# Shaping an antibody interface against a Euzebya amino acid permease-associated region

A histidine projecting from a helix marked the centre of the site, with a threonine one turn away and the edge of a strand alongside. The target was an amino acid permease-associated region from Euzebya, possibly a single domain of the protein, and the binder was an antibody Fv.

Target sequence: MPRYLVVANLTLGGEHLLEVLRERAEDPEARFHVLAPTSAAPDGFHMHDEEEATIDAHRRLKESMRRFGELGVKEVTGELGSSRPNDAIGDVIRANSHDTFDEIILSTLPAGPSKWIAMDLPRRVERSHGIPVTHLEAPKS

Starting design: VH: EVQLQQSGVELVRAGSSVKMSCKASGYTFTDFLINWVKQRPGQGLEWIGYNDFKDNIRAYNEKFKGKTTLTVDKSSSTAYMQLRSLTSEDSAVYFCARSLGGDLIGVMNYWGQGTTLTVSS VL: DIQMTQIPSSLSASLGDRVSISCRASQDVSDSVNWYQQKPDGTIKLLIYFASNLQSGVPSRFSGSGSGTDYSLTISNLEQEDIATYFCQQSYYYPFTFGGGTKLEIK

Predicted starting complex, target first:
């Protein structure tokens, strides 16, 4: 059963991400685990004083998970985690050592505003964990 | 009649792991969240995280990232918290607490009795 | 993280007194402030949620008020059973955070 780690923040609601997940959901045994930071900041990095209301972060993740579940996959689970995406991804992988991920789908803002791209996050994640990474950039608005 | 029964006193060596339990009764377990809260001797309370069984969402305090894993056995209405790489700083009483969802997501309306963890060197 | 500053840290009062405990958030928490009682045996229960709502089964001599950054818990007609430590907590931002506590003694 293929298991996918979906990593996103502001792009969780994007149609480009949903389209890729729809392709993966052609296998009804697919399972998604969605990792989002606790903040709405564009790239997962936060200023010391920048915070998001609890209900807004939870609601955003819940709504995205509902849409992903409508694709007909076996399971969708979610996690609100660290604002530091590489650390958060490592923690999730470590916590799931007995039920590992087959692919990481990393959804980011476009290269200009995305601090995740500026830090070369997709390449670092793949090298650190040995799991294939599919990197999706949101369309420029 | 809501009850949260926590596992008993734990005495463990530094560097090991421990897994604590919180067994719920008197309500529909999967409709609510279980939070975990740490209280060190003579100190206040620290929120660790929650597991939302209805929405299948977990949340962690960043301070406890990498230290803590929250799991569940829905068939036995039992929530678990695992702490790893234990040090003396982890010696504390750990509470589980039920909360509602929505606007009241962090309102902890029923508490377990606490599990006392002592970490020896 | 939102800091919850709770004053006083300890309080001594007589039976029948009215007392108030102050809790200040480091920024606006939109009434998402809850109050807990920890009895000497260590057991904890919710008293007040969302600034002013009384939890079921809690005596009406407990009340909460406040908005924005400033919140308070008031206990009227103190009784012996009110000997406890009281904590405020905000639940508007992650992580949820607690005040340092107020230990209440009856003299």
């Amino acid at each position: 059963m293929p298991r996918y780690l979906v990593v996103a923040n502001l792009t969780l609601g994007g149609e480009h991400l949903l389209e890729v997940l729809r392709e993966r959901a052609e296998d009804p045994e697919a399972r998604f685990h969605v990792l989002a930071p606790t903040s709405a900041a564009p790239d997962g990095f936060h200023m010391h004083d920048e915070e998001e209301a609890t209900i807004d972060a939870h609601r955003r993740l819940k709504e995205s998970m509902r849409r992903f579940g409508e694709l007909g996959v076996k399971e969708v689970t979610g996690e609100l985690g660290s604002s530091r995406p590489n650390d958060a991804i490592g923690d999730v992988i470590r916590a799931n050592s007995h039920d590992t991920f087959d692919e990481i789908i990393l959804s980011t803002l476009p290269a200009g505003p995305s601090k995740w791209i500026a830090m070369d996050l997709p390449r670092r994640v793949e090298r650190s964990h040995g799991i294939p990474v599919t990197h999706l950039e949101a369309p420029k608005s | 009649e809501v009850q949260l029964q926590q596992s008993g006193v734990e005495l463990v060596r530094a560097g090991s792991s421990v897994k604590m339990s919180c067994k719920a009764s008197g309500y529909t377990f999967t409709d609510f969240l279980i939070n975990w809260v740490k209280q060190r001797p003579g100190q206040g309370l620290e929120w660790i995280g929650y597991n939302d069984f209805k929405d299948n969402i977990r949340a962690y305090n960043e301070k406890f990232k990498g230290k803590t894993t929250l799991t569940v056995d829905k068939s036995s209405s039992t929530a678990y918290m695992q702490l790893r790489s234990l040090t003396s700083e982890d010696s504390a009483v750990y509470f589980c607490a039920r909360s509602l969802g929505g606007d009241l997501i962090g309102v902890m309306n029923y508490w377990g009795q606490g599990t006392t963890l002592t970490v020896s060197s | 993280d939102i800091q919850m500053t709770q004053i006083p840290s300890s309080l001594s009062a007589s039976l029948g007194d009215r007392v108030s405990i102050s809790c200040r958030a480091s920024q606006d928490v939109s009434d998402s402030v809850n109050w807990y009682q920890q009895k000497p045996d260590g057991t904890i229960k919710l008293l007040i949620y969302f600034a002013s709502n009384l939890q079921s089964g809690v005596p009406s001599r407990f009340s909460g008020s406040g908005s924005g950054t400033d919140y308070s818990l008031t206990i009227s007609n103190l009784e012996q059973e009110d000997i406890a430590t009281y904590f405020c907590q905000q639940s508007y931002y992650y992580p949820f955070t607690f005040g340092g506590g107020t230990k209440l003694e009856i003299k």

Residues are numbered sequentially along each chain, not by an antibody convention. All structures and binding effects described here were computed, and none was measured in the laboratory.

Initially, that histidine, target His58, lay among heavy Tyr50, Asp52, Asp55, Ile57 and Ile105. The backbone of heavy residues 56 to 60 paired with the target strand at Gly78 and Leu80, while the light chain's CDR-L3 loop gathered around target Thr54. Each candidate was made from, and compared with, the best design so far, called the reference.

## 1. Heavy Ile57 to Trp

Swapping heavy Ile57 to Trp lowered predicted affinity. The isoleucine, in CDR-H2, had nestled between helix and strand against target His58, Leu61, Lys62, Met65 and Leu80. The candidate could not be placed reliably on the target, perhaps because an indole was too bulky for this largely nonpolar recess.

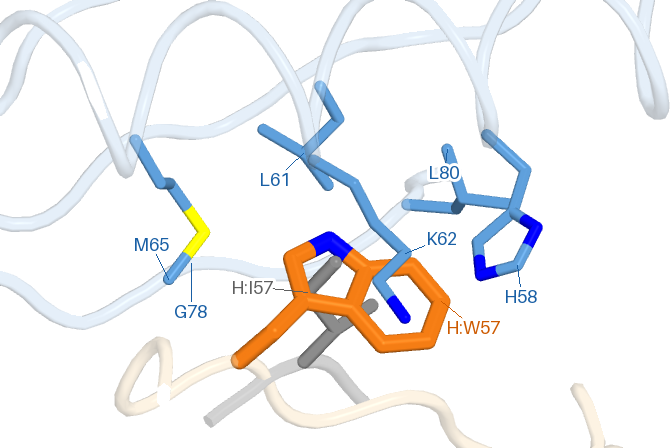
Heavy Ile57 to Trp, with the old side chain gray, the new one orange, and target residues including His58, Leu61, Met65 and Leu80 blue. Each close-up shows one of several predicted models, with close polar atoms joined by dashes; a bond that most other predictions lack is treated as absent in the text.

## 2. Heavy Leu33 to Phe and Arg58 to Ile

With heavy Leu33 to Phe and Arg58 to Ile together, predicted affinity was higher, and this candidate became the reference. Leu33 in CDR-H1 had made no steady contact, whereas Phe33 rested against target His58, plausibly a good partner for an aromatic ring. Heavy Ile58 kept the arginine's backbone hydrogen bonds to target Gly78 and Leu80. Elsewhere, heavy Glu62 gained a hydrogen bond to target Ser83, and heavy Asp55 lost contact with the histidine. Neither swap could be credited separately.

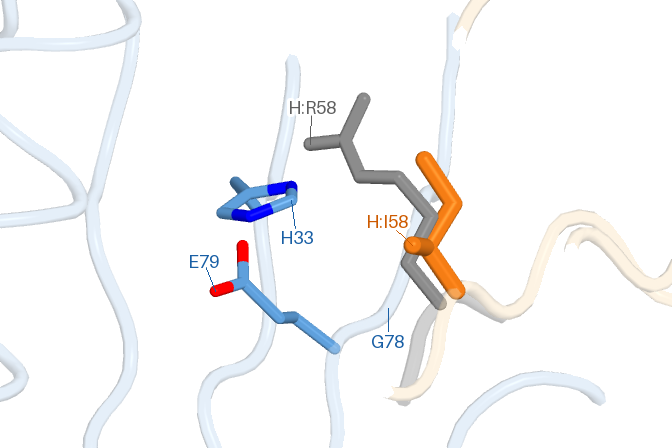
Heavy Arg58 to Ile, with target His33, Gly78 and Glu79.

## 3. Heavy Ile57 to Leu

Predicted affinity was far lower after heavy Ile57 to Leu. Isoleucine had filled the recess between target Met65 and Leu80, but its isomer yielded no dependable model of the complex. Since the two differ in branching rather than size, shape appeared to matter here beyond hydrophobicity.

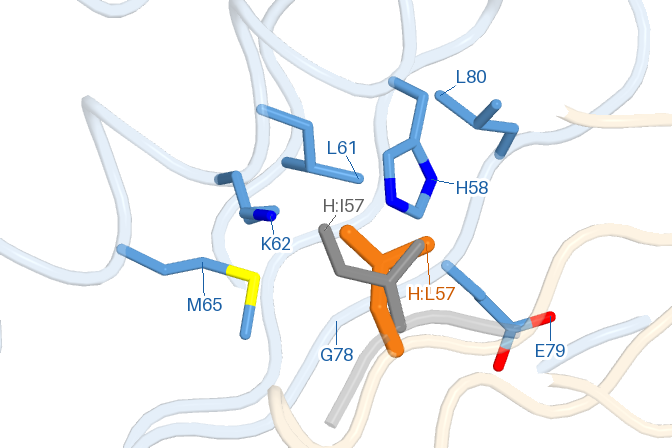
Heavy Ile57 to Leu, with target His58, Leu61, Lys62, Met65 and Leu80.

## 4. Heavy Asp52 to Gly and Ile58 to Gly

Combining heavy Asp52 to Gly with Ile58 to Gly gave much lower predicted affinity. Asp52 had hydrogen-bonded to target His58, and heavy Ile58 had paired with the target strand. The candidate's binding arrangement was uncertain. Removing the carboxylate and making CDR-H2 more flexible could each have contributed.

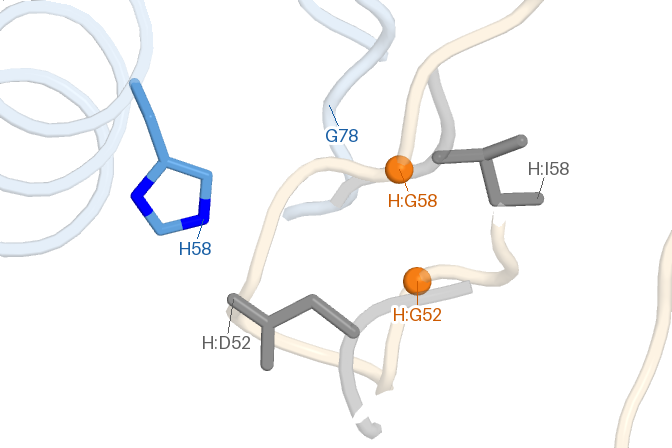
Heavy Asp52 to Gly and Ile58 to Gly, laid onto the reference pose, with target His58 and Gly78.

## 5. Heavy Gly102 to Trp

The candidate carrying heavy Gly102 to Trp had far lower predicted affinity. This CDR-H3 glycine had only grazed target Ile55, and no trustworthy complex emerged with tryptophan. The loop may have lacked room for a side chain, or needed a backbone conformation that glycine adopts most easily.

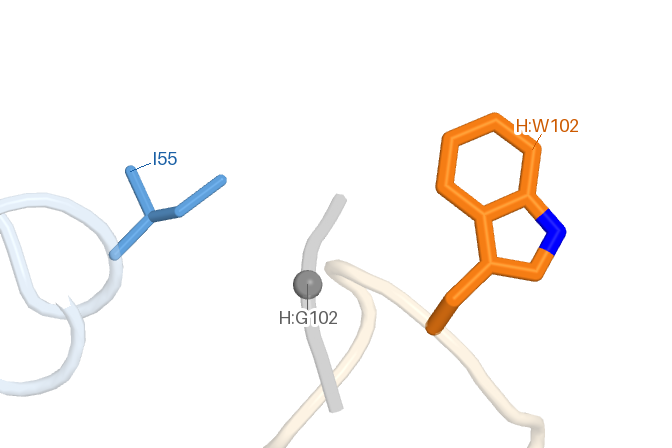
Heavy Gly102 to Trp, superimposed on the reference pose, with target Ile55.

## 6. Heavy Asn56 to Leu and Ile58 to Val

Heavy Asn56 to Leu, paired with Ile58 to Val, lowered predicted affinity sharply. Asn56 had leaned on target Thr77, and both original residues had formed backbone bonds with the target strand. Such bonds can in principle survive a swap, yet this candidate had no convincing placement. Either side chain may have helped hold the backbone in position.

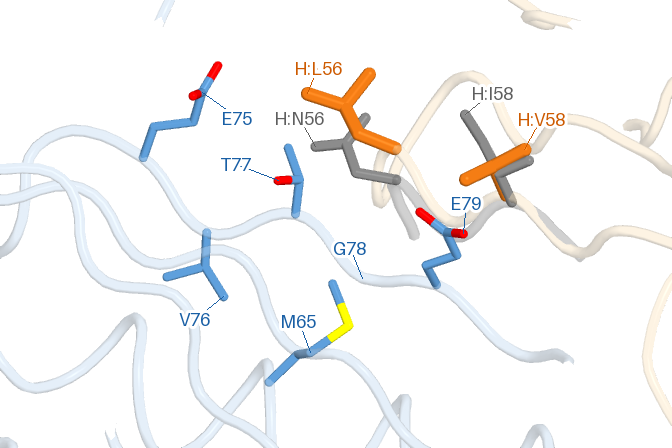
Heavy Asn56 to Leu and Ile58 to Val, laid onto the reference pose, with target Met65, Thr77 and Gly78.

## 7. Heavy Phe33 to Leu and Gly102 to Asn

When heavy Phe33 to Leu accompanied Gly102 to Asn, predicted affinity was far lower. The swaps removed the ring beside target His58 and the glycine near target Ile55, and the new contacts could not be established. Leu33 had been compatible with the starting complex, which cast suspicion on Asn102, although the pair did not separate the effects.

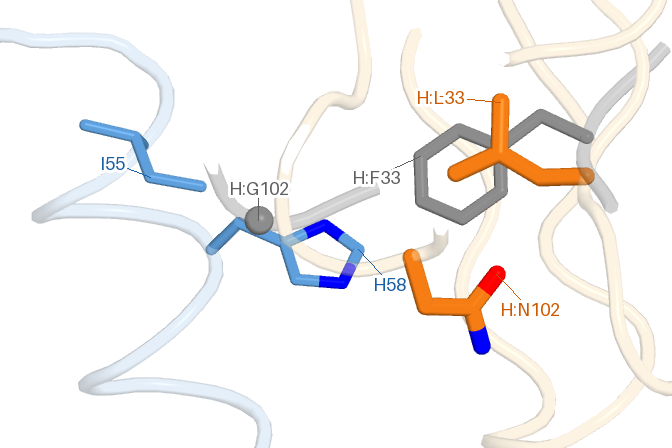
Heavy Phe33 to Leu and Gly102 to Asn, with target Ile55 and His58.

## 8. Light Tyr93 to Arg and Tyr94 to Lys

Much lower predicted affinity followed light Tyr93 to Arg and Tyr94 to Lys. Tyr93 had lain along target Glu51, Glu52 and Ala53, and Tyr94 against target Thr38, Thr54 and Leu80. Although positive charges might seem suited to the glutamates, no reliable complex resulted. Flexible, charged chains probably replaced the broad aromatic surfaces poorly.

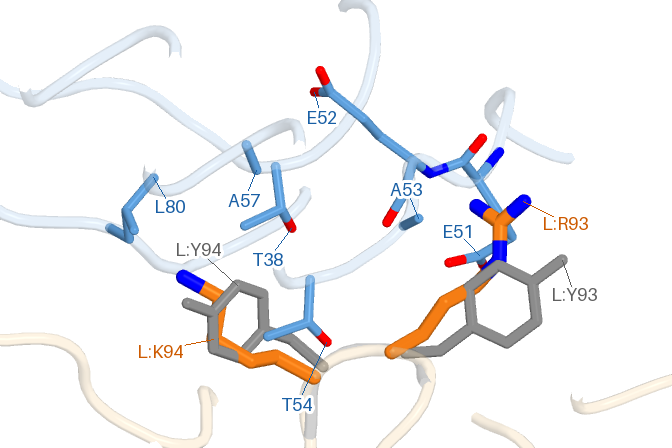
Light Tyr93 to Arg and Tyr94 to Lys, overlaid on the reference pose, with target Glu51, Glu52, Thr54 and Leu80.

## 9. Light Tyr92 to Arg

Light Tyr92 to Arg gave higher predicted affinity and was carried forward in the new reference. Like the tyrosine, arginine touched target Ala53 and made backbone hydrogen bonds with target Thr54, so the contacts did not explain the gain. Longer-range attraction to target Glu51 and Glu52 was possible, but no salt bridge appeared.

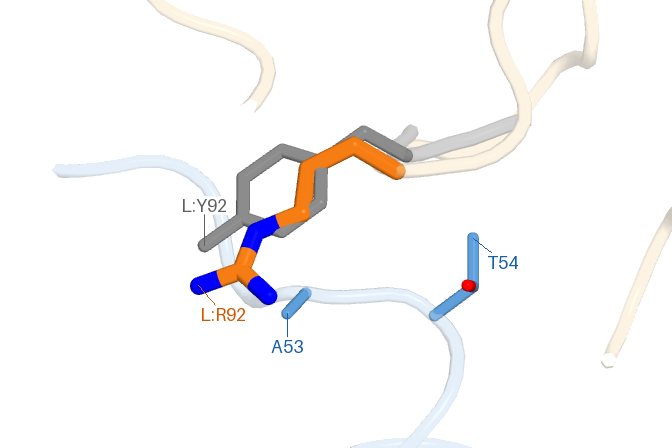
Light Tyr92 to Arg, with target Ala53 and Thr54.

## 10. Heavy Ile58 to Ala

On its own, heavy Ile58 to Ala left predicted affinity far lower. Isoleucine had engaged target Gly78 and Leu80 only through its backbone, yet with alanine the binder's position became uncertain. Because both arginine and isoleucine had supported this pairing, a substantial side chain may have steadied the binder's own strand.

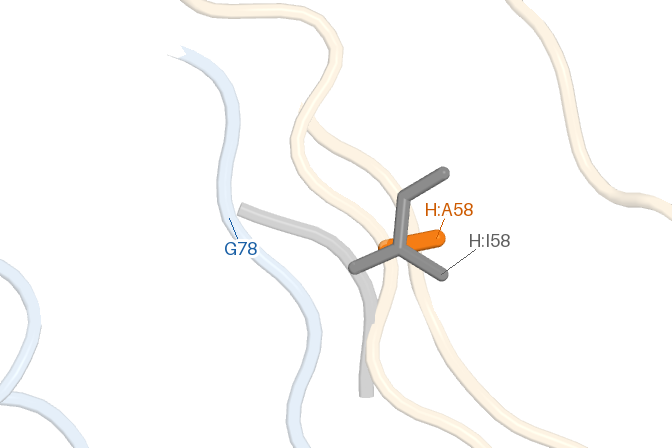
Heavy Ile58 to Ala, laid onto the reference pose, with target Gly78.

## 11. Heavy Asn56 to Arg and Ile57 to Leu

For heavy Asn56 to Arg with Ile57 to Leu, predicted affinity was much lower. The original pair had bridged the target's strand and helix, whereas the replacements gave no credible bound structure. Leu57 had already been damaging alone, so the effect of arginine remained unclear, beyond its offering no rescue.

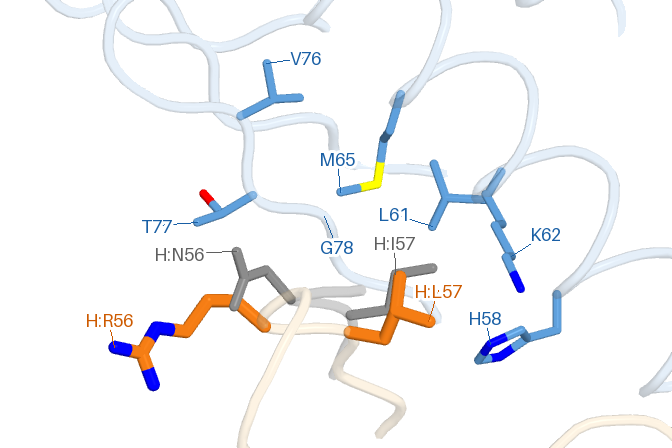
Heavy Asn56 to Arg and Ile57 to Leu, superimposed on the reference pose, with target His58, Met65, Thr77 and Gly78.

## 12. Light Phe96 to His

Predicted affinity was essentially unchanged by light Phe96 to His, and the reference was retained. Histidine preserved the ring's contact with target Thr54 and added a hydrogen bond to it. The cost of taking a polar group out of water may have offset that bond.

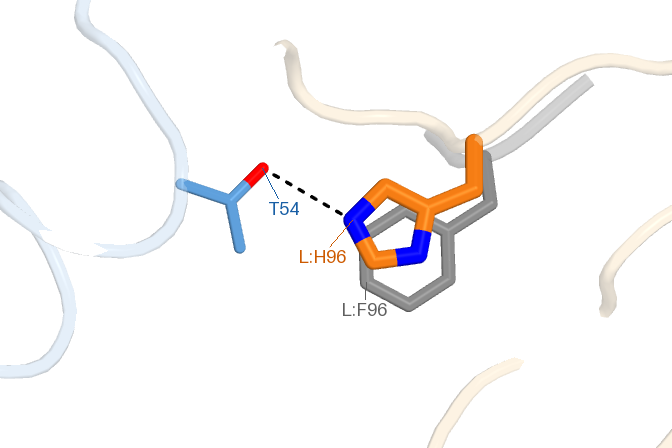
Light Phe96 to His, with target Thr54.

## 13. Heavy Ala59 to Phe

Swapping heavy Ala59 to Phe produced far lower predicted affinity. Both residues touched target Leu80, but contacts disappeared elsewhere: heavy Glu62 with target Ser83, heavy Ile105 with target Ile55, and light Arg92 with target Ala53. Such scattered losses suggested that the larger ring had nudged the whole Fv out of position.

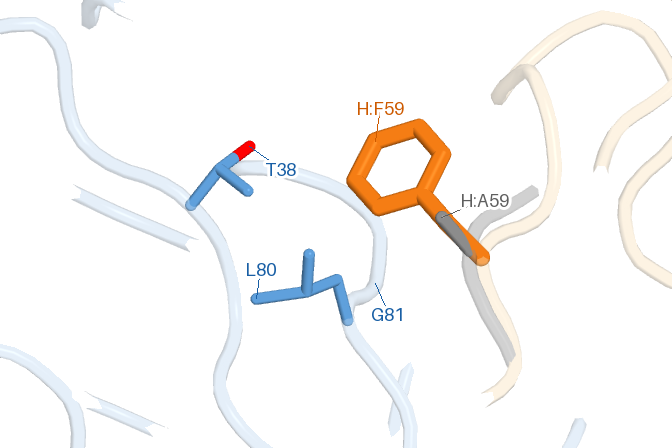
Heavy Ala59 to Phe, with target Thr38, Leu80 and Gly81.

## 14. Heavy Leu104 to Lys and light Phe96 to Trp

With heavy Leu104 to Lys and light Phe96 to Trp, predicted affinity was far higher, making this the reference. Heavy residue 104 had no persistent target contact before or after. Light Trp96 stayed against target Thr54 and gained a hydrogen bond to it. Histidine had also bonded there without benefit, so any contribution from tryptophan probably involved its larger surface. Lysine might have acted through charge or loop conformation, and neither swap was tested alone.

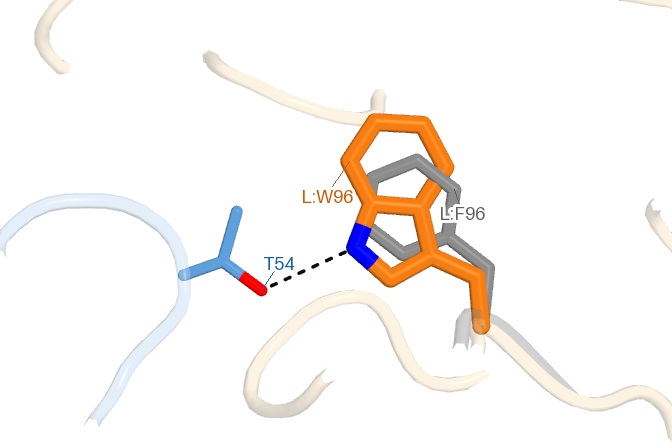
Light Phe96 to Trp, with target Thr54.

## 15. Light Tyr94 to Gln

Light Tyr94 to Gln resulted in lower predicted affinity. Glutamine still touched target Thr54 and made a backbone hydrogen bond there, but it lost the tyrosine's contact with target Leu80, and light Ser91 lost its bond to the threonine. The aromatic ring seemed better able to span helix and strand.

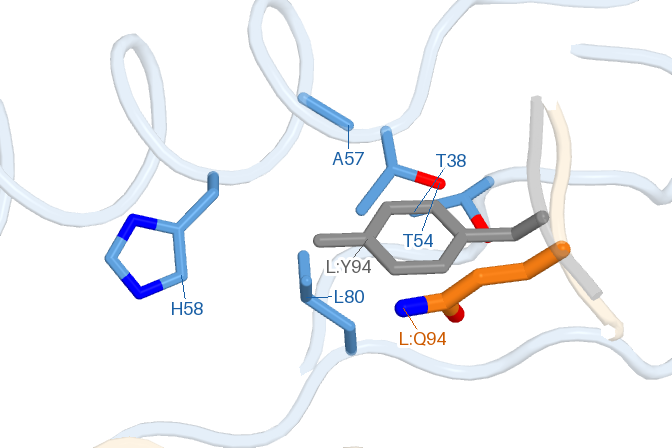
Light Tyr94 to Gln, with target Thr38, Thr54, Ala57, His58 and Leu80.

## The resulting design and the preferences of the site

Candidate 14 was the best overall, with far higher predicted affinity than the start and a confidently modelled interface. It carried heavy Leu33 to Phe, Arg58 to Ile and Leu104 to Lys, together with light Tyr92 to Arg and Phe96 to Trp.

Final design: VH: EVQLQQSGVELVRAGSSVKMSCKASGYTFTDFFINWVKQRPGQGLEWIGYNDFKDNIIAYNEKFKGKTTLTVDKSSSTAYMQLRSLTSEDSAVYFCARSLGGDKIGVMNYWGQGTTLTVSS VL: DIQMTQIPSSLSASLGDRVSISCRASQDVSDSVNWYQQKPDGTIKLLIYFASNLQSGVPSRFSGSGSGTDYSLTISNLEQEDIATYFCQQSRYYPWTFGGGTKLEIK

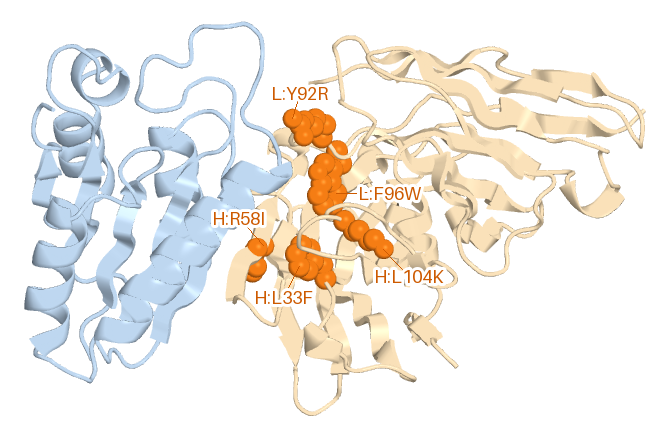
The whole final complex, with the target pale blue, the binder pale orange, and side chains differing from the start as orange spheres.

Around target His58, the predictions favored an enclosure of aromatic and aliphatic side chains, heavy Phe33, Tyr50 and Ile105, with heavy Asp52 supplying a hydrogen bond. Along the target strand, they favored backbone pairing with heavy Asn56 retained, isoleucine at heavy 57, a substantial residue such as isoleucine at heavy 58, and a small one at heavy 59. Modelled salt bridges joined heavy Asp55, Lys65 and Asp103 to target Lys62, Glu79 and Arg59 respectively, although no swap probed them.

Near target Thr54, the preferred light chain had arginine at 92, tyrosines at 93 and 94, and tryptophan at 96, the last in company with heavy Lys104. The predictions argued against reshaping heavy Ile57, shrinking heavy Ile58, adding bulk at heavy Ala59 or Gly102, and exchanging light Tyr94 for a flexible polar side chain.